Biochemist: A lone tyrosine is the only aromatic residue in the largely helical site on our target, a bacterial DUF2384 domain-containing protein. The binder is a nanobody, numbered sequentially along its chain.

The target reads: MASFPQLLNRLYEGEVVDTADLARVSAAHPRSVLRWRVNNATPRRQTEERLLELRAVVDLTRDVMRDDAARSWMRAPNPDLGYEKPLDLVATGQYKRVIDLLLALSEGVTT

The starting nanobody reads: DVQLVESGGGLVQPGGSLRLSCAASGRILDFFAMGWFRQAPGKEREFIGAIILAVGITYYALSEKGRFTISRDNSKNTLYLQMNSLRPEDTAVYYCAAGGGFRGRRDGEVYWGQGTLVTVSS

A model of the two together, with the target as the first chain:
């Protein structure tokens, strides 16, 4: 990753997720997330990996739908995900299930 | 600024294999994905597949039959396209690209390489 501040800036774009969501997904205290935003502190490797997973999901969701819809979609139980919320799946490390669904939804655009 | 430089094209016999490389420079990791496209003479540019840069997940066009594999060397900022069982109809200029998901509604900046020619002929 080019830099951790750039990862954070990317995650906040479109307001799909907020500081509380970042804290939950990374298993970090919200104060840690705020600290990352204002200085050069970088998280542990595992924490950074979880945020990279979230970035991939957020970026792809914004690619498929408008930002306001993306925010709602991430928080709504989804029948194609066993009625789990996409954000909950990312927080429990199951981000690939969400990626696979989003890629399937996007397939008709580029053919 | 991002620059993409493809290499590895050339003449290959039917049934042969070829590996294309795309060397990326600049702030490539600000993009969602890198991918491969091709354009045969007289045809529109065709999506082959891509890799999601943050997590390394690959995905391919529906028409892809499994003969092509995309991979990346993170340490060298290089994207690869492994092409197997090549056929004359694979003759095209192959392009590397960096940008969004290449399928979606977000059509932000897309950076293209110059292309590398692959000719499949006996």
């Amino acid at each position: 990753m080019a830099s951790f501040p750039q990862l954070l800036n990317r995650l906040y774009e479109g307001e799909v997720v907020d500081t509380a969501d970042l804290a939950r997904v990374s298993a970090a205290h919200p104060r840690s997330v705020l600290r990352w935003r204002v200085n050069n502190a970088t998280p542990r490797r595992q924490t950074e990996e979880r945020l990279l997973e979230l970035r991939a999901v957020v970026d792809l969701t914004r690619d498929v739908m408008r930002d306001d819809a993306a925010r709602s979609w991430m928080r709504a139980p989804n029948p194609d995900l066993g009625y789990e919320k996409p954000l909950d799946l990312v927080a429990t490390g199951q981000y690939k299930r969400v990626i696979d669904l989003l890629l399937a939804l996007s397939e008709g655009v580029t053919t | 600024d991002v620059q993409l430089v493809e290499s590895g094209g050339g003449l290959v016999q039917p049934g042969g294999s070829l590996r294309l490389s795309c060397a990326a420079s600049g702030r490539i990791l600000d993009f969602f994905a890198m991918g491969w496209f091709r354009q045969a003479p007289g045809k529109e540019r065709e999506f082959i597949g891509a890799i999601i840069l943050a997590v390394g997940i690959t995905y391919y066009a529906l028409s892809e039959k499994g003969r092509f594999t995309i991979s990346r060397d993170n340490s060298k900022n290089t994207l690869y396209l492994q092409m197997n069982s090549l056929r004359p109809e694979d003759t095209a200029v192959y392009y590397c690209a960096a940008g969004g998901g290449f399928r979606g509604r977000r059509d932000g900046e897309v950076y293209w390489g110059q292309g590398t020619l692959v000719t499949v002929s006996s």

Structural biologist: All structures and binding effects here are computed, not measured. Each candidate is compared with the template, the best design so far. Replacements are always in the binder, and the residues they touch are the target's.

Biochemist: Tyr59 in CDR2 rests against target Leu103. Does Tyr59 to Phe improve binding, or is it a liability?

Structural biologist: Neither; it's predicted to be neutral, so Tyr stays. Phe keeps that contact and adds target Val109, suggesting the hydroxyl matters little.

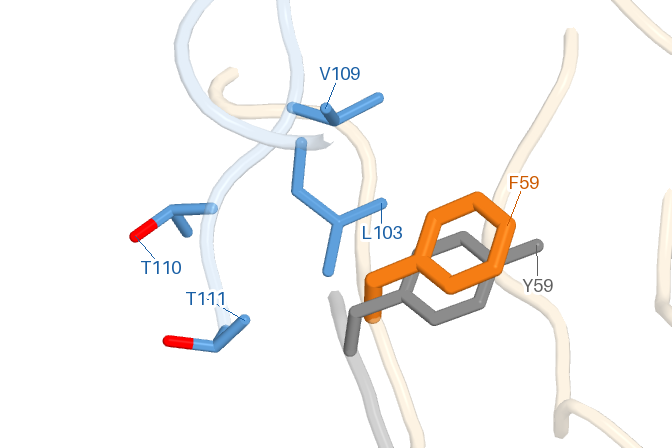
Tyr59 to Phe, with the old side chain gray, the new one orange, and target Leu103, Val109, Thr110 and Thr111 blue. Dashes in these pictures mark polar contacts in a single prediction; a bond that most other predictions lack is treated as absent in the text.

Biochemist: Ile57 in CDR2 touches target Lys96 and Ile99. Should Ile57 to Leu go into affinity maturation?

Structural biologist: Yes; it seems to boost predicted binding, and it joins the template. Leu touches the same pair, so its different branching may simply fit them better.

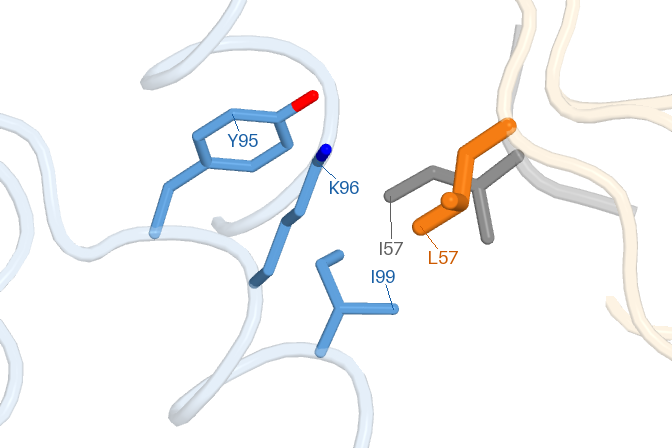
Ile57 to Leu beside target Tyr95, Lys96 and Ile99.

Biochemist: Arg103 in CDR3 lies against target Glu107. True or false: Arg103 to Leu would outperform the template.

Structural biologist: False; they're predicted to tie, so the template stands. Leu meets target Leu60 and Ser106, and its backbone hydrogen-bonds to Asp63. Nonpolar packing may offset a lost charge attraction.

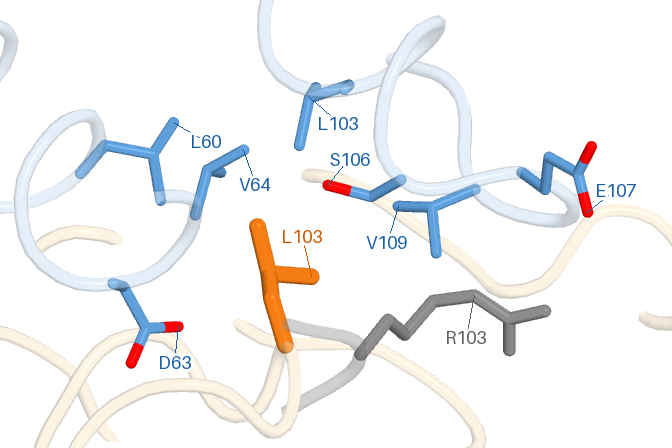
Arg103 to Leu near target Leu60, Asp63, Ser106 and Glu107.

Biochemist: Leu57 touches target Lys96 and Ile99, while Arg106 in CDR3 hydrogen-bonds to the backbone of Arg62 and Asp63. How would you categorise Leu57 to Ile with Arg106 to Gly?

Structural biologist: Strongly affinity-reducing, as modelled. Ile57 loses target Lys96, and Gly106 has only a backbone bond to Asp63. Removing the long side chain may loosen CDR3, but neither replacement can take all the blame.

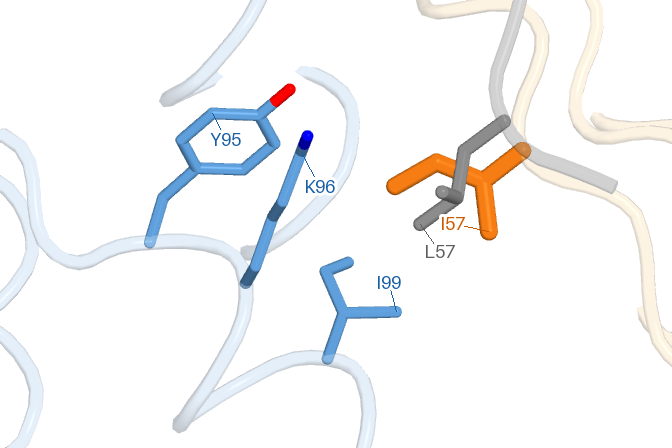
Leu57 to Ile beside target Tyr95, Lys96 and Ile99.

Biochemist: In CDR1, Asp30's backbone bonds to target Arg10, and Phe31 grazes Arg55. Does Asp30 to Gln with Phe31 to Trp make a better binder?

Structural biologist: No, a far worse one by prediction. No reliable binding arrangement emerges, so contacts cannot tell us whether lost charge or added bulk is responsible.

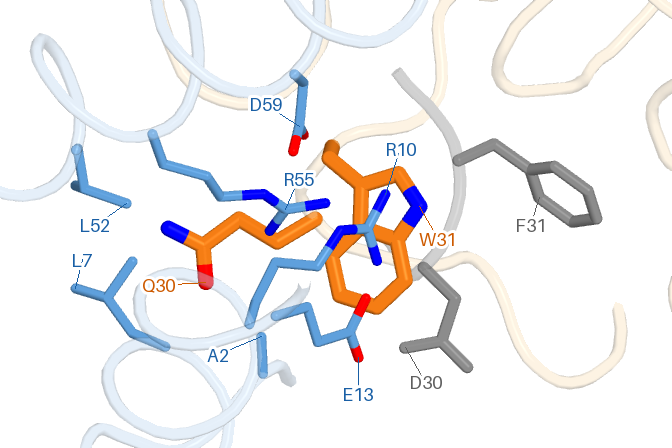
Asp30 to Gln and Phe31 to Trp, laid onto the template's pose near target Arg10, Arg55 and Asp59.

Biochemist: Ile52 in CDR2 sits against target Ile99. Is Ile52 to Met an improvement or a liability?

Structural biologist: A large predicted liability, and the binder's placement becomes uncertain. This nonpolar contact may need a compact, branched side chain more than a long, flexible one.

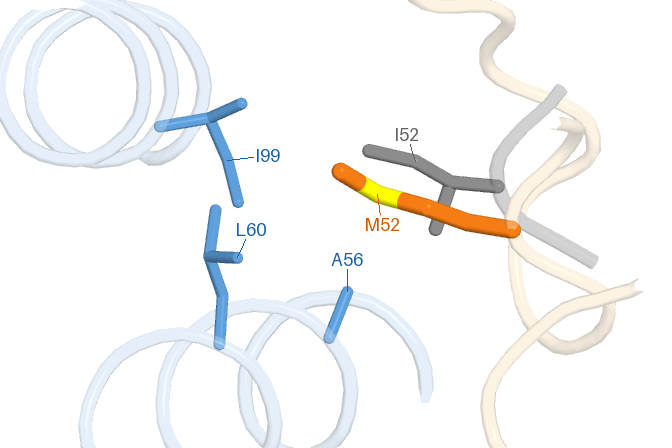
Ile52 to Met near target Ala56, Leu60 and Ile99.

Biochemist: Leu29 in CDR1 touches target Ala2, and its backbone bonds to Arg55. Should Leu29 to Asp go forward?

Structural biologist: No; it's expected to undermine binding. Asp keeps the Arg55 bond and adds hydrogen bonds to the target backbone at Met1 and Ala2. Bonds to a probably mobile chain end may not repay stripping water from a carboxylate.

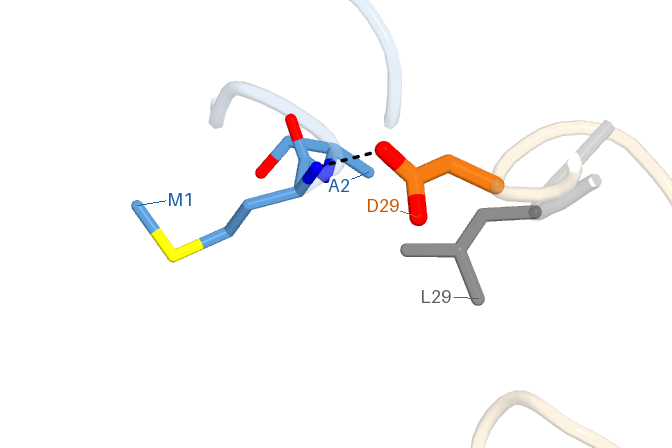
Leu29 to Asp beside target Met1 and Ala2.

Biochemist: Phe31 brushes target Arg55, and the backbone of Gly101 in CDR3 bonds to Asp63. True or false: Phe31 to Asp with Gly101 to Ile would beat the template.

Structural biologist: False; it's predicted to fall far short, with no trustworthy placement. Losing a ring or crowding a glycine position could each disturb the loops.

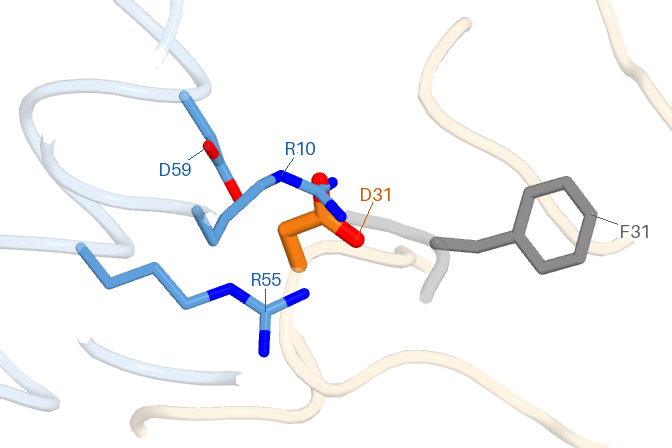
Phe31 to Asp, laid onto the template's pose near target Arg10, Arg55 and Asp59.

Biochemist: Thr58 in CDR2 has no consistent target contact. How would you categorise Thr58 to Pro?

Structural biologist: Affinity-enhancing in the predictions, so Pro58 joins Leu57 in the template. Pro has no consistent contact either. Elsewhere, Phe31's backbone gains a bond to target Arg55, while Leu57 loses target Ile99. The contacts don't clearly explain the gain; proline may stiffen the loop.

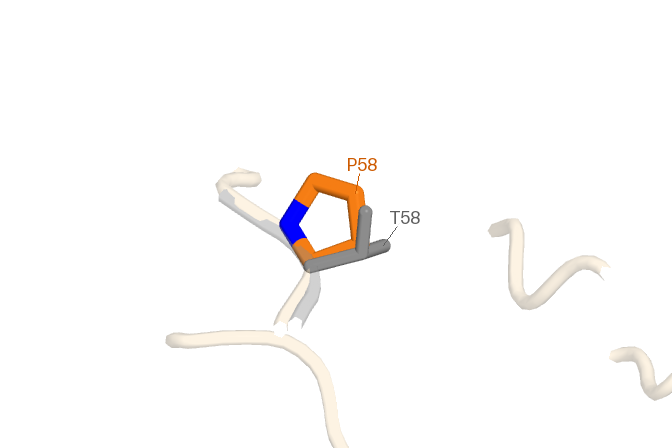
Thr58 to Pro, with no target residue close enough to draw.

Biochemist: Tyr59 leans on target Leu103. Does Tyr59 to Arg make a better binder?

Structural biologist: No, a worse one as computed. Arg keeps that contact and forms a salt bridge with target Asp100, but backbone bonds to Arg55 and Asp63 disappear elsewhere. An aromatic ring, Tyr or Phe, may seat the binder better.

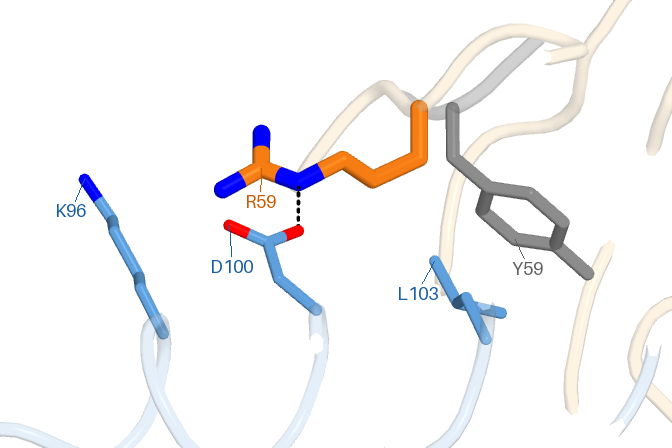
Tyr59 to Arg near target Lys96, Asp100 and Leu103.

Biochemist: Phe32 in CDR1 covers target Ala56, Asp59 and Leu60; Gly104 in CDR3 skims Asp63, Ser106 and Thr110. Does Phe32 to Tyr with Gly104 to Tyr help or hurt?

Structural biologist: It hurts predicted binding greatly. Both tyrosines touch target Asp63, and Tyr32 hydrogen-bonds to it while leaving Ala56 and Leu60. Lost nonpolar packing is a plausible cause, though bulk at binder position 104 could also matter.

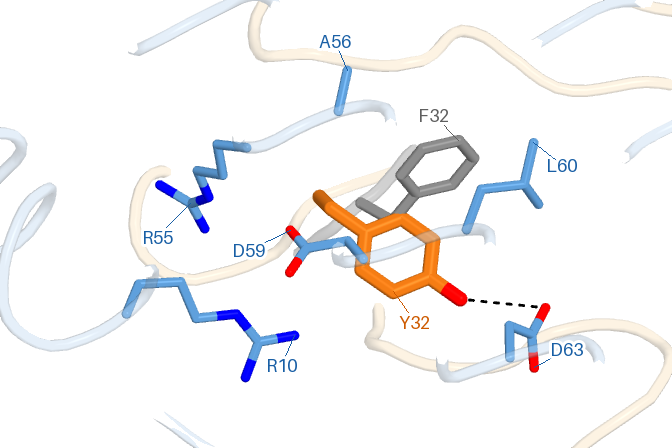
Phe32 to Tyr near target Ala56, Asp59, Leu60 and Asp63.

Biochemist: Phe31 now bonds to target Arg55 through its backbone. Should Phe31 to Asp, by itself, go into maturation?

Structural biologist: No; it seems to undermine predicted binding severely, even with Gly101 intact. The complex has no dependable arrangement. Although nearby target arginines might seem to invite an acid, the ring may be needed to shape CDR1.

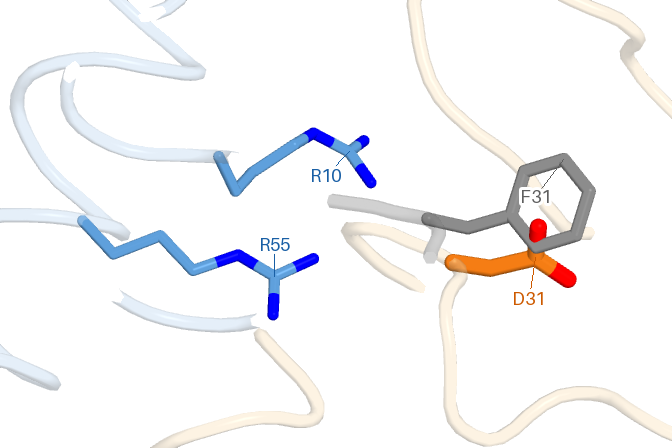
Phe31 to Asp beside target Arg10 and Arg55.

Biochemist: Phe102 in CDR3 only just reaches target Asp63. True or false: Phe102 to His would outperform the template.

Structural biologist: False; it's expected to underperform. His touches target Leu60, Asp63 and Leu103 and hydrogen-bonds to Ser106, but the binder shifts. Its Asp30, Phe32 and Gly101 each lose a contact, which may outweigh the local gains.

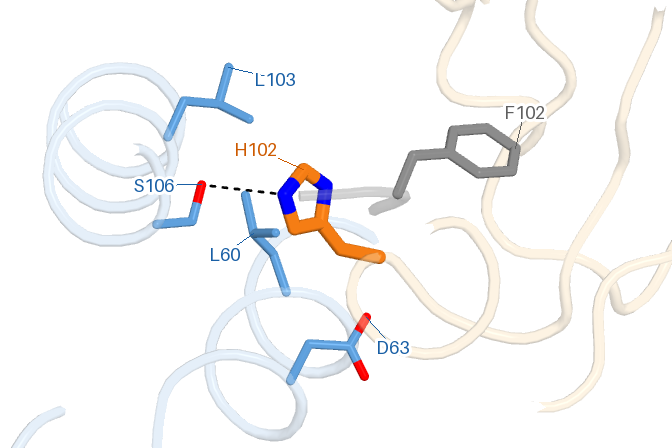
Phe102 to His, with the old binder laid onto the new pose, near target Leu60, Asp63, Leu103 and Ser106.

Biochemist: Phe32 lies across target Ala56, Asp59 and Leu60. Which category fits Phe32 to Asn?

Structural biologist: Affinity-reducing, by prediction. Asn hydrogen-bonds to target Arg10 and Asp63 but abandons Ala56 and Leu60. As with Tyr here, polar bonds seem a poor trade for covering that nonpolar patch.

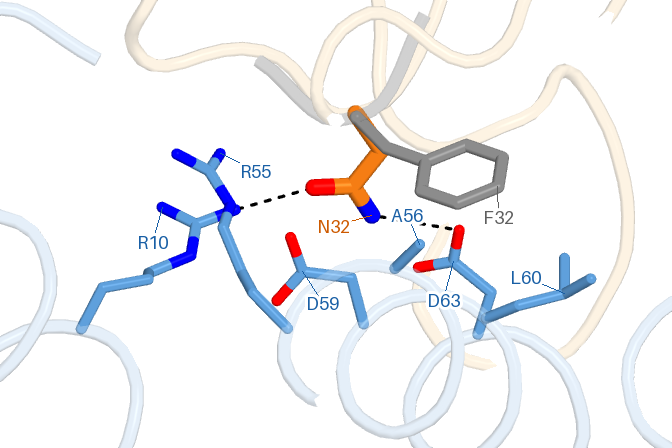
Phe32 to Asn near target Arg10, Ala56, Leu60 and Asp63.

Biochemist: In this template, Leu29 makes just its backbone bond to target Arg55. Does Leu29 to Ile make a better binder?

Structural biologist: No, it's predicted to be much the same, so Leu stays. Ile keeps the bond and touches target Ala2. Either aliphatic residue apparently serves where Asp does not.

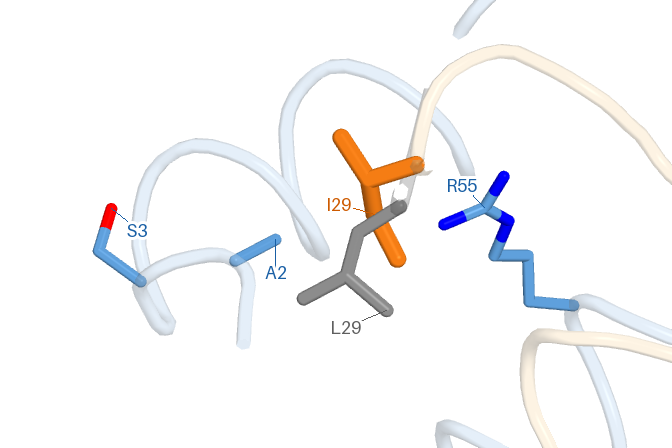
Leu29 to Ile beside target Ala2, Ser3 and Arg55.

Biochemist: Leu57 touches target Lys96. Arg106 bonds to the target backbone at Arg62, Asp63 and Met65 and forms a salt bridge with Asp67. Is Leu57 to Ile with Arg106 to Ala an improvement or a liability?

Structural biologist: A large liability, as modelled. Ile57 keeps target Lys96, but Ala106 makes no lasting contact. That suggests shortening Arg106 is costly, although its effect isn't isolated.

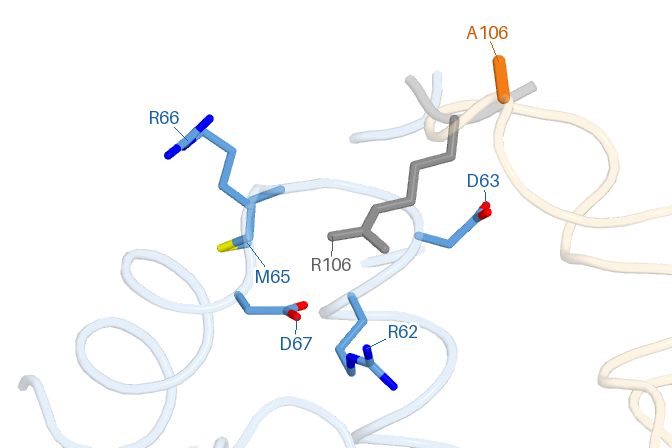
Arg106 to Ala near target Arg62, Asp63, Met65 and Asp67.

Biochemist: Arg106 holds that same network, while Arg103 grazes target Ser106 and Glu107. Should Arg103 to Tyr with Arg106 to His go forward?

Structural biologist: It's optional; predicted binding seems unaffected, and the template stands. Tyr103 rests on target Ser106, and His106 on target Asp63. Arginine's network thus looks dispensable in this pairing, perhaps because the rings supply enough packing.

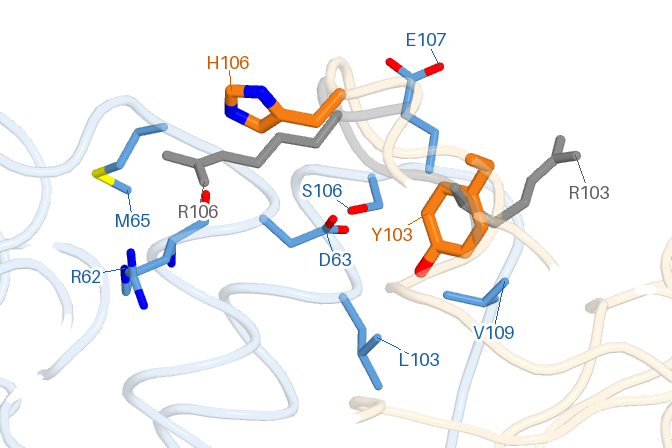
Arg103 to Tyr and Arg106 to His near target Arg62, Asp63, Ser106 and Glu107.

Biochemist: Gly101's backbone bonds to target Asp63, and Arg103 lightly touches Ser106 and Glu107. True or false: Gly101 to Ser with Arg103 to Leu would outperform the template.

Structural biologist: True, by prediction, and both enter the template. Ser101 keeps the backbone bond and adds a side-chain hydrogen bond to target Asp63, while binder Leu103 settles against Ser106 and Val109. Leu alone is neutral on an earlier template, so the gain could come from Ser or from the combination.

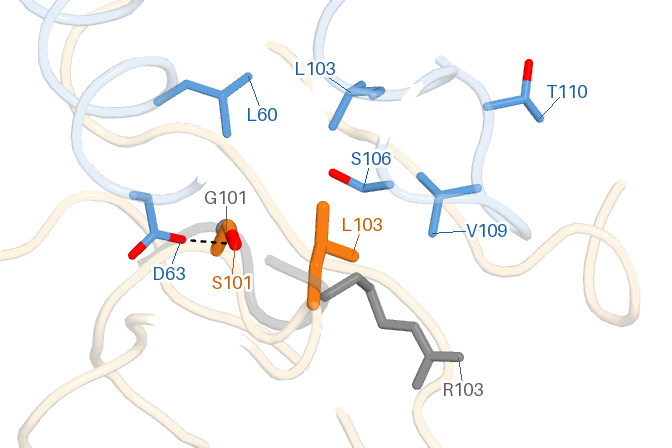
Gly101 to Ser and Arg103 to Leu near target Asp63, Ser106 and Val109.

Biochemist: Val55 in CDR2 nestles among target Glu53, Ala56 and Tyr95. How would you categorise Val55 to Phe?

Structural biologist: Affinity-reducing, as computed. Phe keeps those neighbours and adds target Val57 and Ile99, but binder Phe47, Leu57 and Leu103 each lose a contact. The ring may be too large to fit without disturbing packing elsewhere.

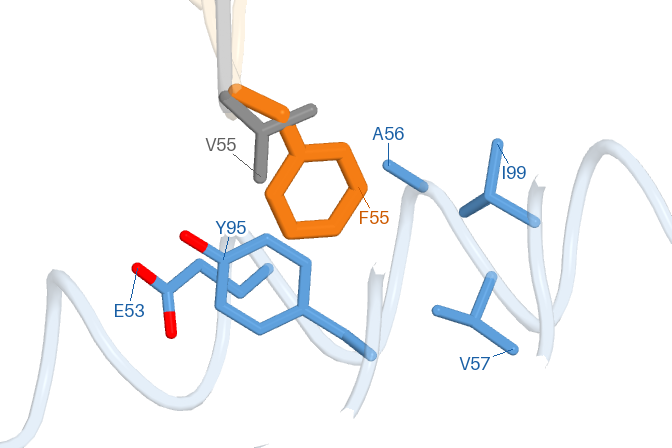
Val55 to Phe, with the old binder laid onto the new pose, near target Glu53, Ala56, Val57, Tyr95 and Ile99.

Biochemist: Which design comes out best overall?

Structural biologist: The one carrying Ile57 to Leu, Thr58 to Pro, Gly101 to Ser and Arg103 to Leu. It's predicted to bind far better than the starting nanobody, with a confidently modelled interface.

Its sequence is: DVQLVESGGGLVQPGGSLRLSCAASGRILDFFAMGWFRQAPGKEREFIGAIILAVGLPYYALSEKGRFTISRDNSKNTLYLQMNSLRPEDTAVYYCAAGGSFLGRRDGEVYWGQGTLVTVSS

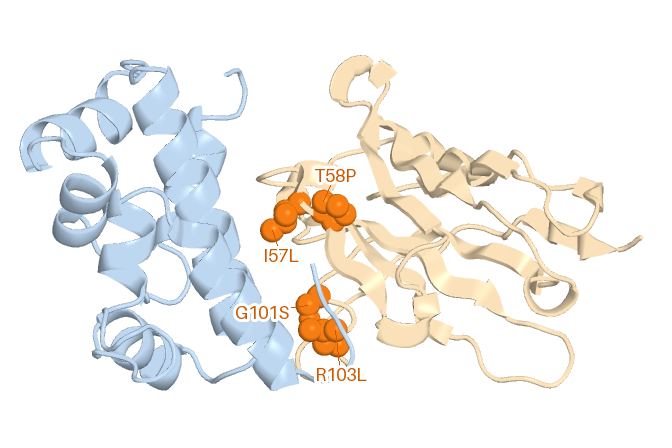
The final complex, with the target pale blue, the binder pale orange and side chains that differ from the start as orange spheres.

Biochemist: What does this target want from a binder?

Structural biologist: The predictions favor nonpolar side chains fitted to its helices: Phe32 over target Ala56 and Leu60, Ile52 against Ile99, a small Val55 beside Tyr95, Leu57 on Lys96 and Ile99, and an aromatic residue at 59 on target Leu103. They also favor an aliphatic residue at binder position 29, along with Phe31, Pro58 and Phe102, which may support loop shape.

Target Asp63 is the polar anchor, hydrogen-bonded by binder Ser101 and the backbone of Arg106. The target's tail, around Val109, lies against binder Leu103 and framework Phe47, Tyr60 and Leu62.

The predictions argue against Asp at binder positions 29 or 31, Met at 52, bulk at 55 and polar replacements at 32. Very small residues at 106 look risky too, though that evidence comes from paired replacements. Above all, they favor preserving the existing fit, since new hydrogen bonds or salt bridges repeatedly fail to make up for contacts lost along the way.